# Reading an antibody interface on an ArsR-type protein

The target is an HTH ArsR-type domain-containing protein from Cyanobacteriota, a member of a family of helix-turn-helix DNA-binding proteins. Its sequence, possibly a single domain of the full protein, is: MQSISPTIISGFHALSDPLRITILELLREQELCVCELGEALGVTGSKLSFHLKTLKDAGLVRSRQEGRWIYYGLNLAQFVALEQYLSEYRRFSQILPARPCT

The site spans several helices and a short connecting loop. Facing it is an antibody Fv, which starts as: VH: EVQLVQSGAEVKKPGSSVKVSCKASGYKFTNGAMHWVRQAPGQGLEWIGEIYTLTGVPNYNQKFKDRATLTVDKSTSTAYMELSSLRSEDTAVYYCARFTHSYSKNTYDAIWGQGTLVTVSS VL: DIQMTQSPSSVSASVGDRVTITCKASQGIDDELAWYQQKPGKSPKLLIYAAFKPHSGVPSRFSDSGSGTDFTLTISSLQPEDFATYFCQQDFSTPLTFGGGTKVEIK

Predicted complex (target, then binder):
């Protein structure tokens, strides 16, 4: 039996926040720098940094530096991993009957 | 010019619901969140929640999460706050507000609607 | 939740007086605090956000100080149009919370 990757739990935790969902929606079609994300969200730099760190630590986004700018983009591999975890429940069609309580 | 224009005053009976609208103009509606705040007569301000207008995902003050519903209509740039199971202590002026940091300008702005008086009486 | 304790609850003052209002947060909020003025029947108006300079069009007699947990709004020489209620608001974390308000009244 395979152990569950630690990033599965952190992935679902990171998804359960309205601001972080909005960050992910902004990143759907392109990488954005921290400045662009900040302008679109209208939040403080410290609040943005906290949420980006949460997303990055959960593997949902990646960052790269070009010059003095830091760009964020989706890490689609992690989205696939979360989807696969959920789909494992769907792939098992047998549900054993409950055992009697004693 | 950024403007938030709210629907008119309402008188409601206990146990009913109210839905207040807030029409935004003068900025990209899908940027940031719309906030809702109420002020009972002679009392301070109380945050009800916020809704990120791009996604329609709300974030509620725990006190209100069972009775408040925040929604948006992006096609009309309008936010809505519905409060159900009204009681007399829900009598207040309800405000929509936009609180924004401009990351590039190092500025903060706070724009409030004109307020909507909701009176709950039997 | 971060509680904002504002004092005094009211002050009686004359034109020309110096007025000082304080807000204390129950935990650190860095400099993420807004000060509002509210006149009867009107929505709050932003005066100062502590991390930045006063909002555009705000008279220079309004100033602030503090960071972390203790914040102060000062009106250096009270004018007739300054008789109003003043609120602080923390912007550090949700739920956003407000001070109880300070009513500045004519003596």
């Amino acid at each position: 039996m395979q152990s569950i990757s630690p990033t599965i739990i952190s992935g679902f935790h990171a998804l359960s926040d309205p601001l972080r969902i909005t960050i992910l929606e902004l990143l759907r079609e392109q990488e954005l720098c921290v400045c662009e994300l900040g302008e679109a969200l209208g939040v403080t730099g410290s609040k943005l940094s906290f949420h980006l760190k949460t997303l990055k630590d959960a593997g949902l986004v990646r960052s790269r530096q070009e010059g003095r700018w830091i760009y964020y983009g989706l890490n689609l591999a992690q989205f696939v991993a979360l989807e696969q975890y959920l789909s494992e429940y769907r792939r098992f069609s047998q549900i054993l009957p409950a055992r009697p309580c004693t | 010019e950024v403007q938030l224009v709210q629907s008119g005053a309402e008188v409601k009976k206990p146990g009913s619901s109210v839905k207040v609208s807030c029409k935004a103009s003068g900025y990209k509606f899908t940027n940031g969140a719309m906030h809702w705040v109420r002020q009972a007569p002679g009392q301070g301000l109380e945050w009800i929640g916020e809704i990120y207008t791009l996604t329609g995902v709300p974030n509620y003050n725990q006190k209100f999460k069972d009775r408040a519903t925040l929604t948006v209509d992006k096609s009309t740039s309008t936010a809505y706050m519905e409060l159900s199971s009204l009681r007399s202590e829900d009598t207040a002026v309800y405000y929509c507000a936009r609180f924004t940091h401009s990351y590039s300008k190092n500025t903060y702005d706070a724009i409030w609607g004109q307020g909507t008086l909701v009176t709950v009486s039997s | 939740d971060i509680q904002m304790t504002q004092s005094p609850s009211s002050v009686s003052a004359s034109v020309g007086d110096r007025v000082t209002i304080t807000c204390k947060a129950s935990q650190g909020i860095d400099d993420e605090l807004a000060w509002y003025q509210q006149k009867p029947g009107k929505s709050p108006k932003l005066l100062i956000y502590a991390a930045f300079k006063p909002h555009s069009g705000v008279p220079s007699r309004f100033s602030d100080s503090g960071s972390g947990t203790d914040f102060t709004l000062t009106i250096s020489s009270l004018q007739p149009e300054d008789f109003a209620t003043y609120f602080c608001q923390q912007d550090f974390s949700t739920p956003l919370t407000f001070g109880g308000g300070t009513k500045v009244e004519i003596k």

None of these antibodies has been made or tested, so every structure and every effect on binding is a prediction. Heavy and light chain residues carry the prefixes H: and L:, target residues have no prefix, and numbering runs sequentially along each chain.

At the start, CDR-H2 lies against the helix bearing P18, L19 and T22. CDR-H1 meets A40, CDR-H3 reaches from V34 to G45, and L:E32 rests on T44. Each step mutates the parent, meaning the best design so far.

## The heavy chain's footprint

What happens with Y to P at position H:52 and Y to F at position L:49? The modelled interface deteriorates sharply. In the parent, H:Y52 covers P18, L19 and T22, while the framework residue L:Y49 only grazes T44. The variant cannot be placed reliably on the target. Proline removes the aromatic ring and constrains the backbone, making it the likelier cause, though the mutations are not separated.

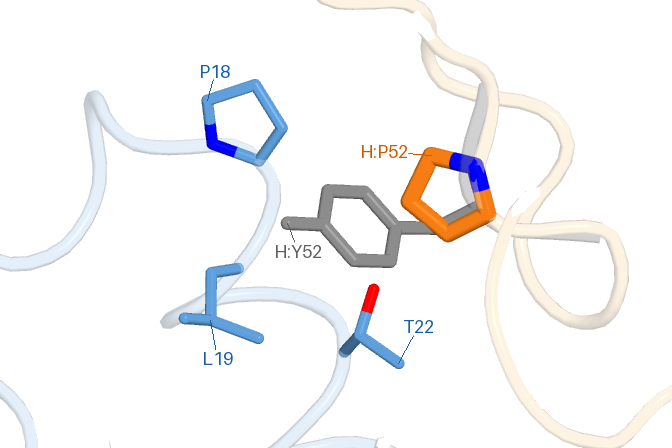
Y to P at position H:52, overlaid on the parent's pose near P18, L19 and T22, with the old side chain gray, the new one orange and target residues blue. Only one of the repeated predictions is pictured each time, with dashes for its possible hydrogen bonds; the text follows the consensus of the predictions, so the two can differ.

How about G to W at position H:32, together with T to L at position H:55? Again the modelled interface deteriorates greatly, and no dependable pose emerges. The parent's H:G32 hydrogen-bonds to A40, backbone to backbone, an approach that may leave no room for tryptophan. Leucine also lacks the hydroxyl that lets H:T55 bond to T22. Either could be responsible.

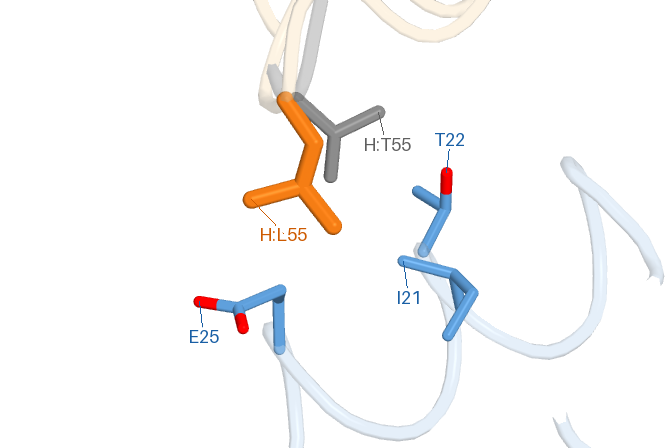
T to L at position H:55, overlaid on the parent's pose beside I21, T22 and E25.

What comes of trading rings in CDR-H3, with H to Y at position H:101 and Y to F at position H:103? The modelled interface is about the same, so the parent stays. H:Y101 keeps the backbone hydrogen bond to G42 and still lies on V43 and T44. H:F103 gives up V34 for T44 but retains C35, G38, G45 and its backbone bond to E39. Added light chain contacts with T44 bring no evident net gain.

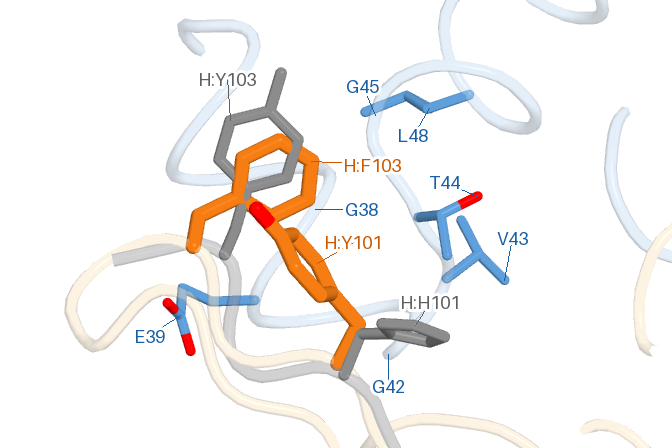
Y to F at position H:103 and H to Y at position H:101, among G38, E39, G42, V43, T44 and G45.

Suppose we make Y to L at position H:52, S to N at position H:102 and Y to I at position H:103: what then? A large deterioration of the modelled interface follows, leaving no trustworthy pose. Aliphatic side chains replace the rings that covered P18, L19 and T22 on one helix and V34, C35 and G38 on another, and the serine that bonded to E39 is gone. Lost aromatic surface is a plausible explanation.

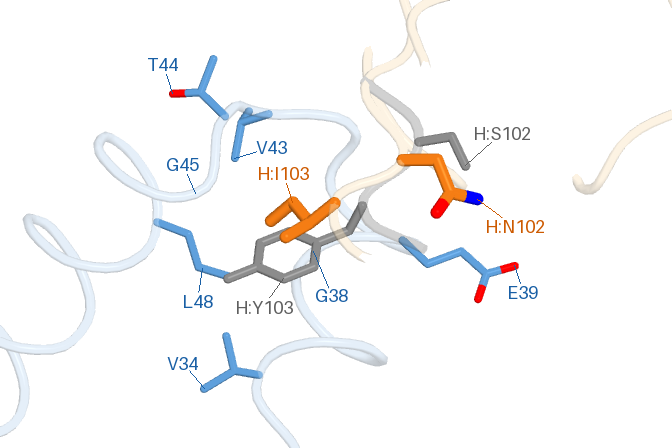
Y to I at position H:103 and S to N at position H:102, with V34, G38, E39 and G45.

Where do L to S at position H:54, H to E at position H:101 and S to Y at position H:104 take us? The modelled interface deteriorates severely. With no convincing pose, only the parent's contacts offer clues. Serine would cover T22 and L26 less well than leucine, glutamate would put a charge beside V43, and tyrosine is probably too long to copy the side-chain bond from H:S104 to E39.

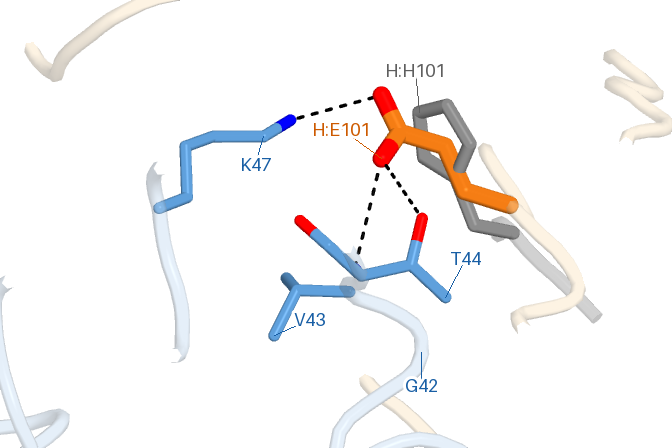
H to E at position H:101, with G42, V43, T44 and K47.

## CDR-H3 around G38, CDR-H2 around P18

What does Y to W at position H:103 do on its own? It improves the modelled interface, and the variant becomes the parent. Tryptophan keeps tyrosine's contacts, extends its packing to E39 and L48, and hydrogen-bonds to the backbone of G38 and V43. The glycines G38 and G45 leave main chain exposed, which likely suits a broad, flat ring carrying an NH donor. That apparently outweighs the loss of the bond between H:S102 and E39.

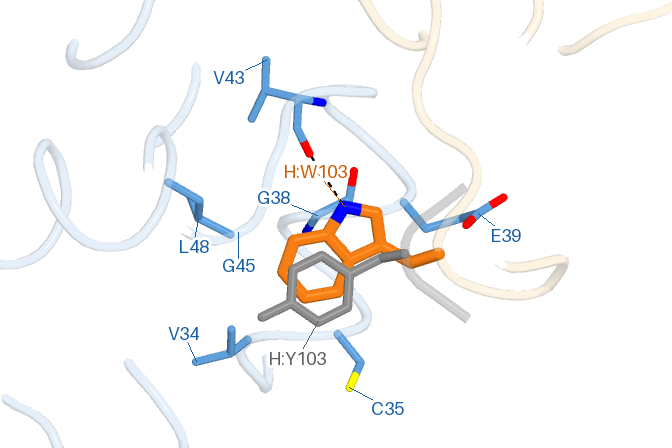
Y to W at position H:103, among V34, C35, G38, E39, V43, G45 and L48.

And if we add V to L at position H:57, T to A at position H:100 and S to K at position H:104? The modelled interface improves, and all three are carried forward. The longer H:L57 reaches I21 as well as P18. H:K104 keeps the backbone bond to E39 and now lies against that residue, while H:S102 regains its own bond there. H:A100, like the threonine before it, only brushes G42. Extra nonpolar contact and a positive charge near E39 may both help, but their shares are unknown.

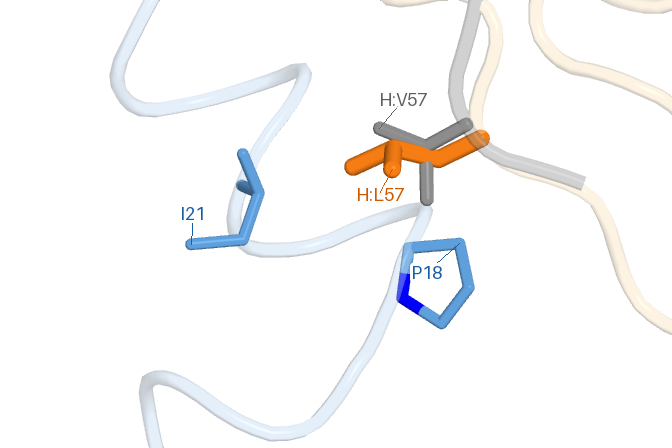
V to L at position H:57, beside P18 and I21.

How does CDR-H2 respond to Y to R at position H:52 and T to K at position H:55? The modelled interface deteriorates. H:R52 keeps L19 and bonds to the backbone of L41, but leaves P18 and T22. H:K55 also leaves T22, forming a salt bridge with E25. The light chain gains a salt bridge and backbone bonds to K47, while the bonds from H:S102 to E39 and from L:E32 to S46 disappear. The new polar contacts seem not to repay the lost fit around P18 and T22.

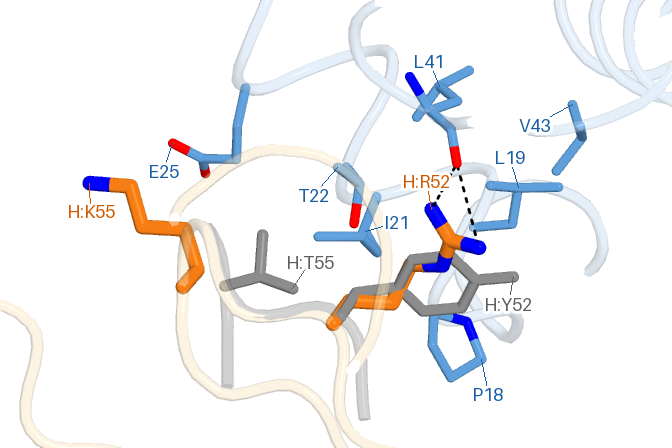
Y to R at position H:52 and T to K at position H:55, with P18, L19, T22, E25 and L41.

What would you expect from Y to H at position H:52, W to Q at position H:103 and K to V at position H:104? Here the modelled interface deteriorates steeply. The smaller H:H52 no longer reaches T22. H:Q103 merely skims the surface that tryptophan covered and bonded to, and H:V104 touches C35 but lets go of E39. Losing tryptophan looks the most costly, although all three may contribute.

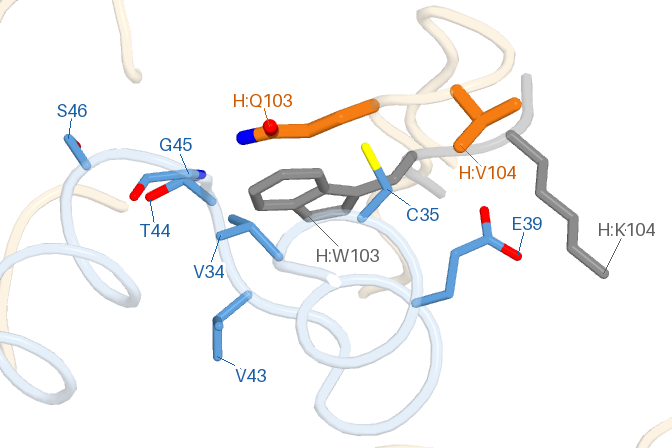
W to Q at position H:103 and K to V at position H:104, near V34, C35, E39, T44 and G45.

## Around E39, A40 and L41

Now take G to V at position H:32, L to S at position H:57 and N to F at position H:59: which way does it go? The modelled interface deteriorates heavily, and the antibody finds no reliable placement. Valine may crowd the backbone approach to A40. Serine also removes the nonpolar side chain that met P18 and I21, and phenylalanine adds bulk beside P18, so the cause remains open.

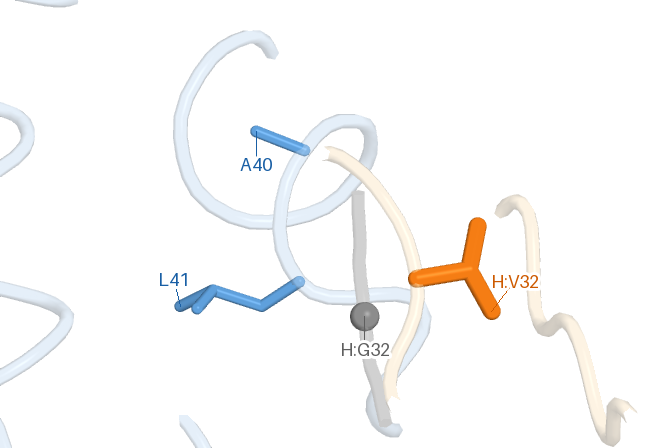
G to V at position H:32, overlaid on the parent's pose next to A40 and L41.

What of N to Y at position H:31 with K to R at position H:104? The modelled interface holds roughly steady, and neither mutation is kept. H:Y31 touches E39 in addition to A40, whereas H:R104 stops packing against E39 but preserves its backbone bond. The changes may cancel, or each may matter little.

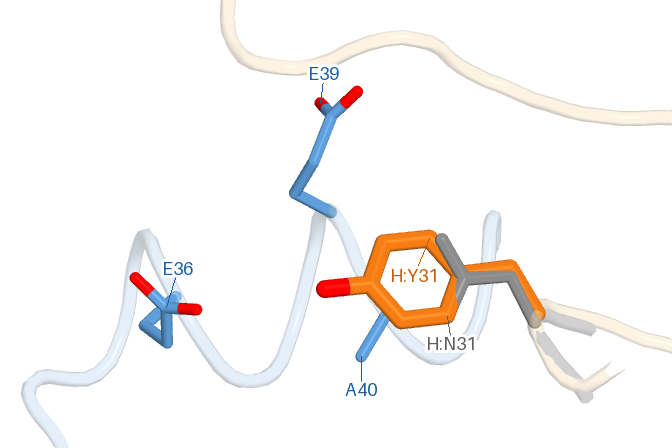
N to Y at position H:31, with E36, E39 and A40.

How do Y to W at position H:52 and S to R at position H:102 fare? Together they improve the modelled interface, giving a new parent. H:W52 still covers P18, L19 and T22 and now reaches L41 and V43, spanning a largely nonpolar patch. H:R102 forms a salt bridge with E39 where serine made a hydrogen bond. Both make chemical sense, and this step cannot divide the credit.

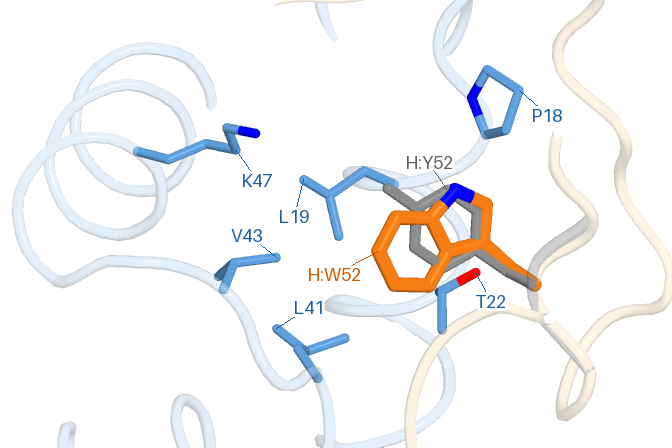
Y to W at position H:52, among P18, L19, T22, L41 and V43.

## The G42 loop and its flanking helices

What follows from F to E at position H:99 and A to S at position H:100? The modelled interface deteriorates by a wide margin. Both positions only graze G42, before and after, so their own contacts do not explain it. Further along, H:H101 loses its backbone bond to G42, H:R102 its salt bridge and H:K104 its packing on E39, while the light chain gains contacts with T44 and K47. Perhaps the base of CDR-H3 holds the rest of the loop in position.

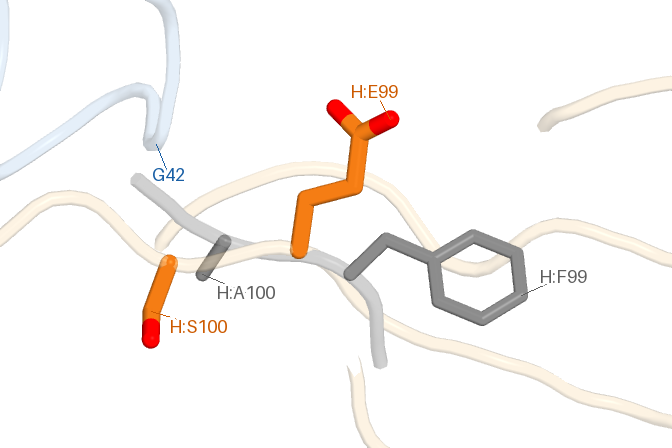
F to E at position H:99 and A to S at position H:100, near G42.

What is the effect of G to Y at position H:32 plus F to K at position L:92? It is a major deterioration of the modelled interface. The antibody shifts, and neither new residue keeps a consistent contact. The backbone bond to A40 goes, as do the contacts of H:N31 with A40, H:W52 with T22 and H:R102 with E39. Since L:F92 had only brushed K47, suspicion falls mainly on replacing the glycine.

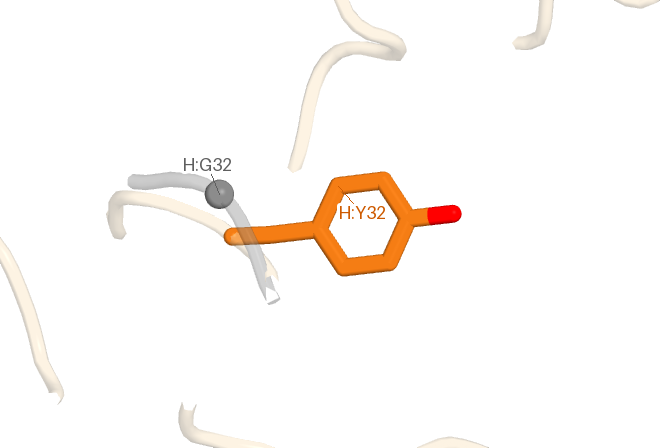
G to Y at position H:32, with the parent overlaid on the new pose and no target residue near enough to draw.

How does the design take G to L at position H:32, with W to F at both H:52 and H:103? Its modelled interface deteriorates drastically. H:L32 loses the bond to A40, H:F52 falls short of L41 and V43, and H:F103 gives up V34, L48 and the bonds to the backbone of G38 and V43. The G42 backbone bond and the E39 salt bridge also vanish. Phenylalanine seemed a fair stand-in for tyrosine at H:103 earlier, but it has neither tryptophan's reach nor its NH. Crowding at H:32 could matter as much.

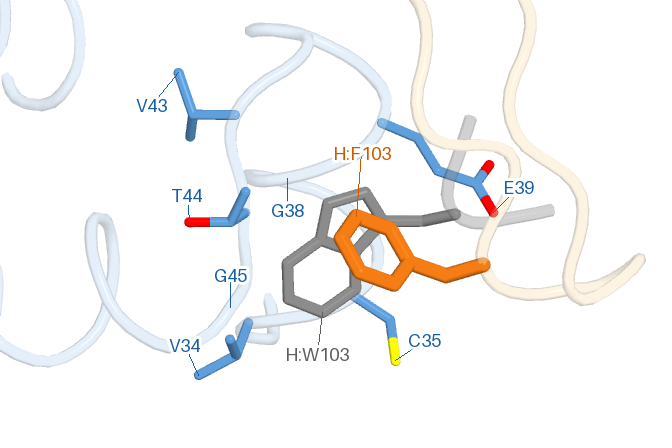
W to F at position H:103, with V34, C35, G38, E39, V43 and T44.

What about L to F at position H:54, R to K at position H:102 and K to E at position H:104? The modelled interface deteriorates strongly. H:F54 adds contact with E25, but H:K102 finds no stable partner despite keeping the positive charge. H:E104 leaves E39, possibly repelled by it, and just brushes W69. The backbone bonds from H:H101 to G42 and from H:W103 to E39 are lost too, suggesting that much of CDR-H3 is unsettled.

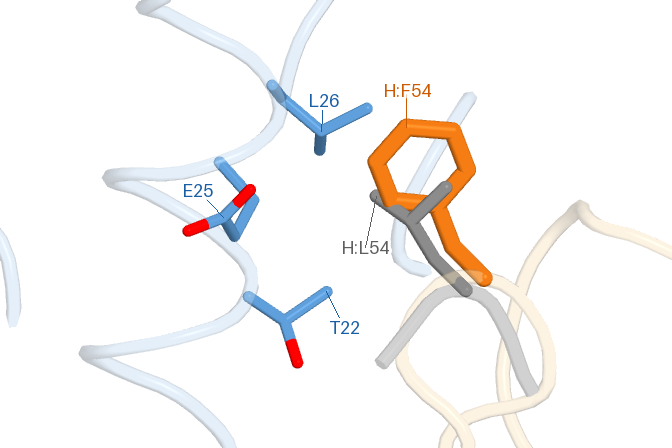
L to F at position H:54, beside T22, E25 and L26.

And N to T at position H:31, paired with H to Y at position H:101? The modelled interface is essentially unchanged, and the parent is retained. H:T31 rests on A40 as asparagine did, and H:Y101 again reproduces histidine's contacts with G42, V43 and T44. Either ring seems able to supply this packing while the backbone makes the bond.

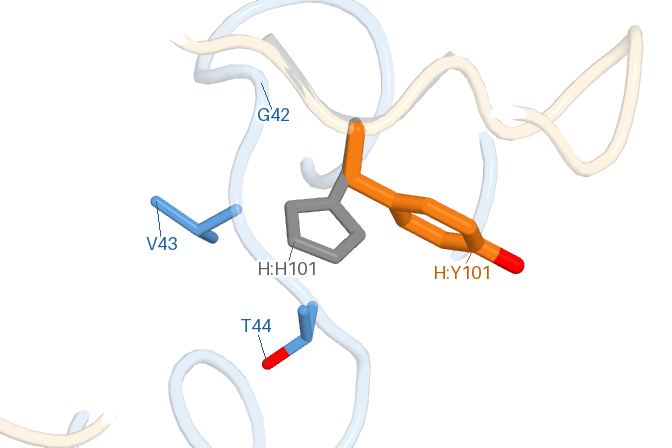
H to Y at position H:101, with G42, V43 and T44.

## The interface as a whole

The best design carries Y to W at H:52, V to L at H:57, T to A at H:100, S to R at H:102, Y to W at H:103 and S to K at H:104, with the light chain unchanged. Its interface is confidently predicted and, as modelled, greatly improved over the start. Its sequence is: VH: EVQLVQSGAEVKKPGSSVKVSCKASGYKFTNGAMHWVRQAPGQGLEWIGEIWTLTGLPNYNQKFKDRATLTVDKSTSTAYMELSSLRSEDTAVYYCARFAHRWKKNTYDAIWGQGTLVTVSS VL: DIQMTQSPSSVSASVGDRVTITCKASQGIDDELAWYQQKPGKSPKLLIYAAFKPHSGVPSRFSDSGSGTDFTLTISSLQPEDFATYFCQQDFSTPLTFGGGTKVEIK

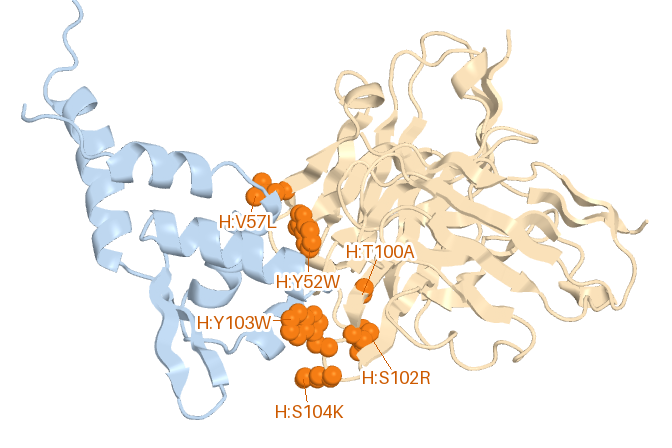
The whole final complex, with the target pale blue, the binder pale orange and side chains that differ from the start as orange spheres.

So what does this target want? The predictions favor broad aromatic rings in two places. Tryptophan at H:103, the only mutation assessed alone, covers the surface around G38 and G45 and bonds to the target's backbone. Tryptophan at H:52 reaches from P18, L19 and T22 across to L41 and V43. Beside it, the favored design has leucines at H:54 and H:57 for nonpolar packing and threonine at H:55 to bond to T22. Near E39, the predictions favor arginine at H:102 and lysine or arginine at H:104.

They also favor preserving the backbone bonds to E39, A40 and G42, while allowing some latitude at H:31 and either histidine or tyrosine at H:101. Every replacement of H:G32 comes with a large predicted loss, though always alongside other mutations. With the same caveat, the predictions argue against smaller or nonaromatic residues at H:52 and H:103, against glutamate at H:99, H:101 or H:104, and against trading the central packing for salt bridges at the rim.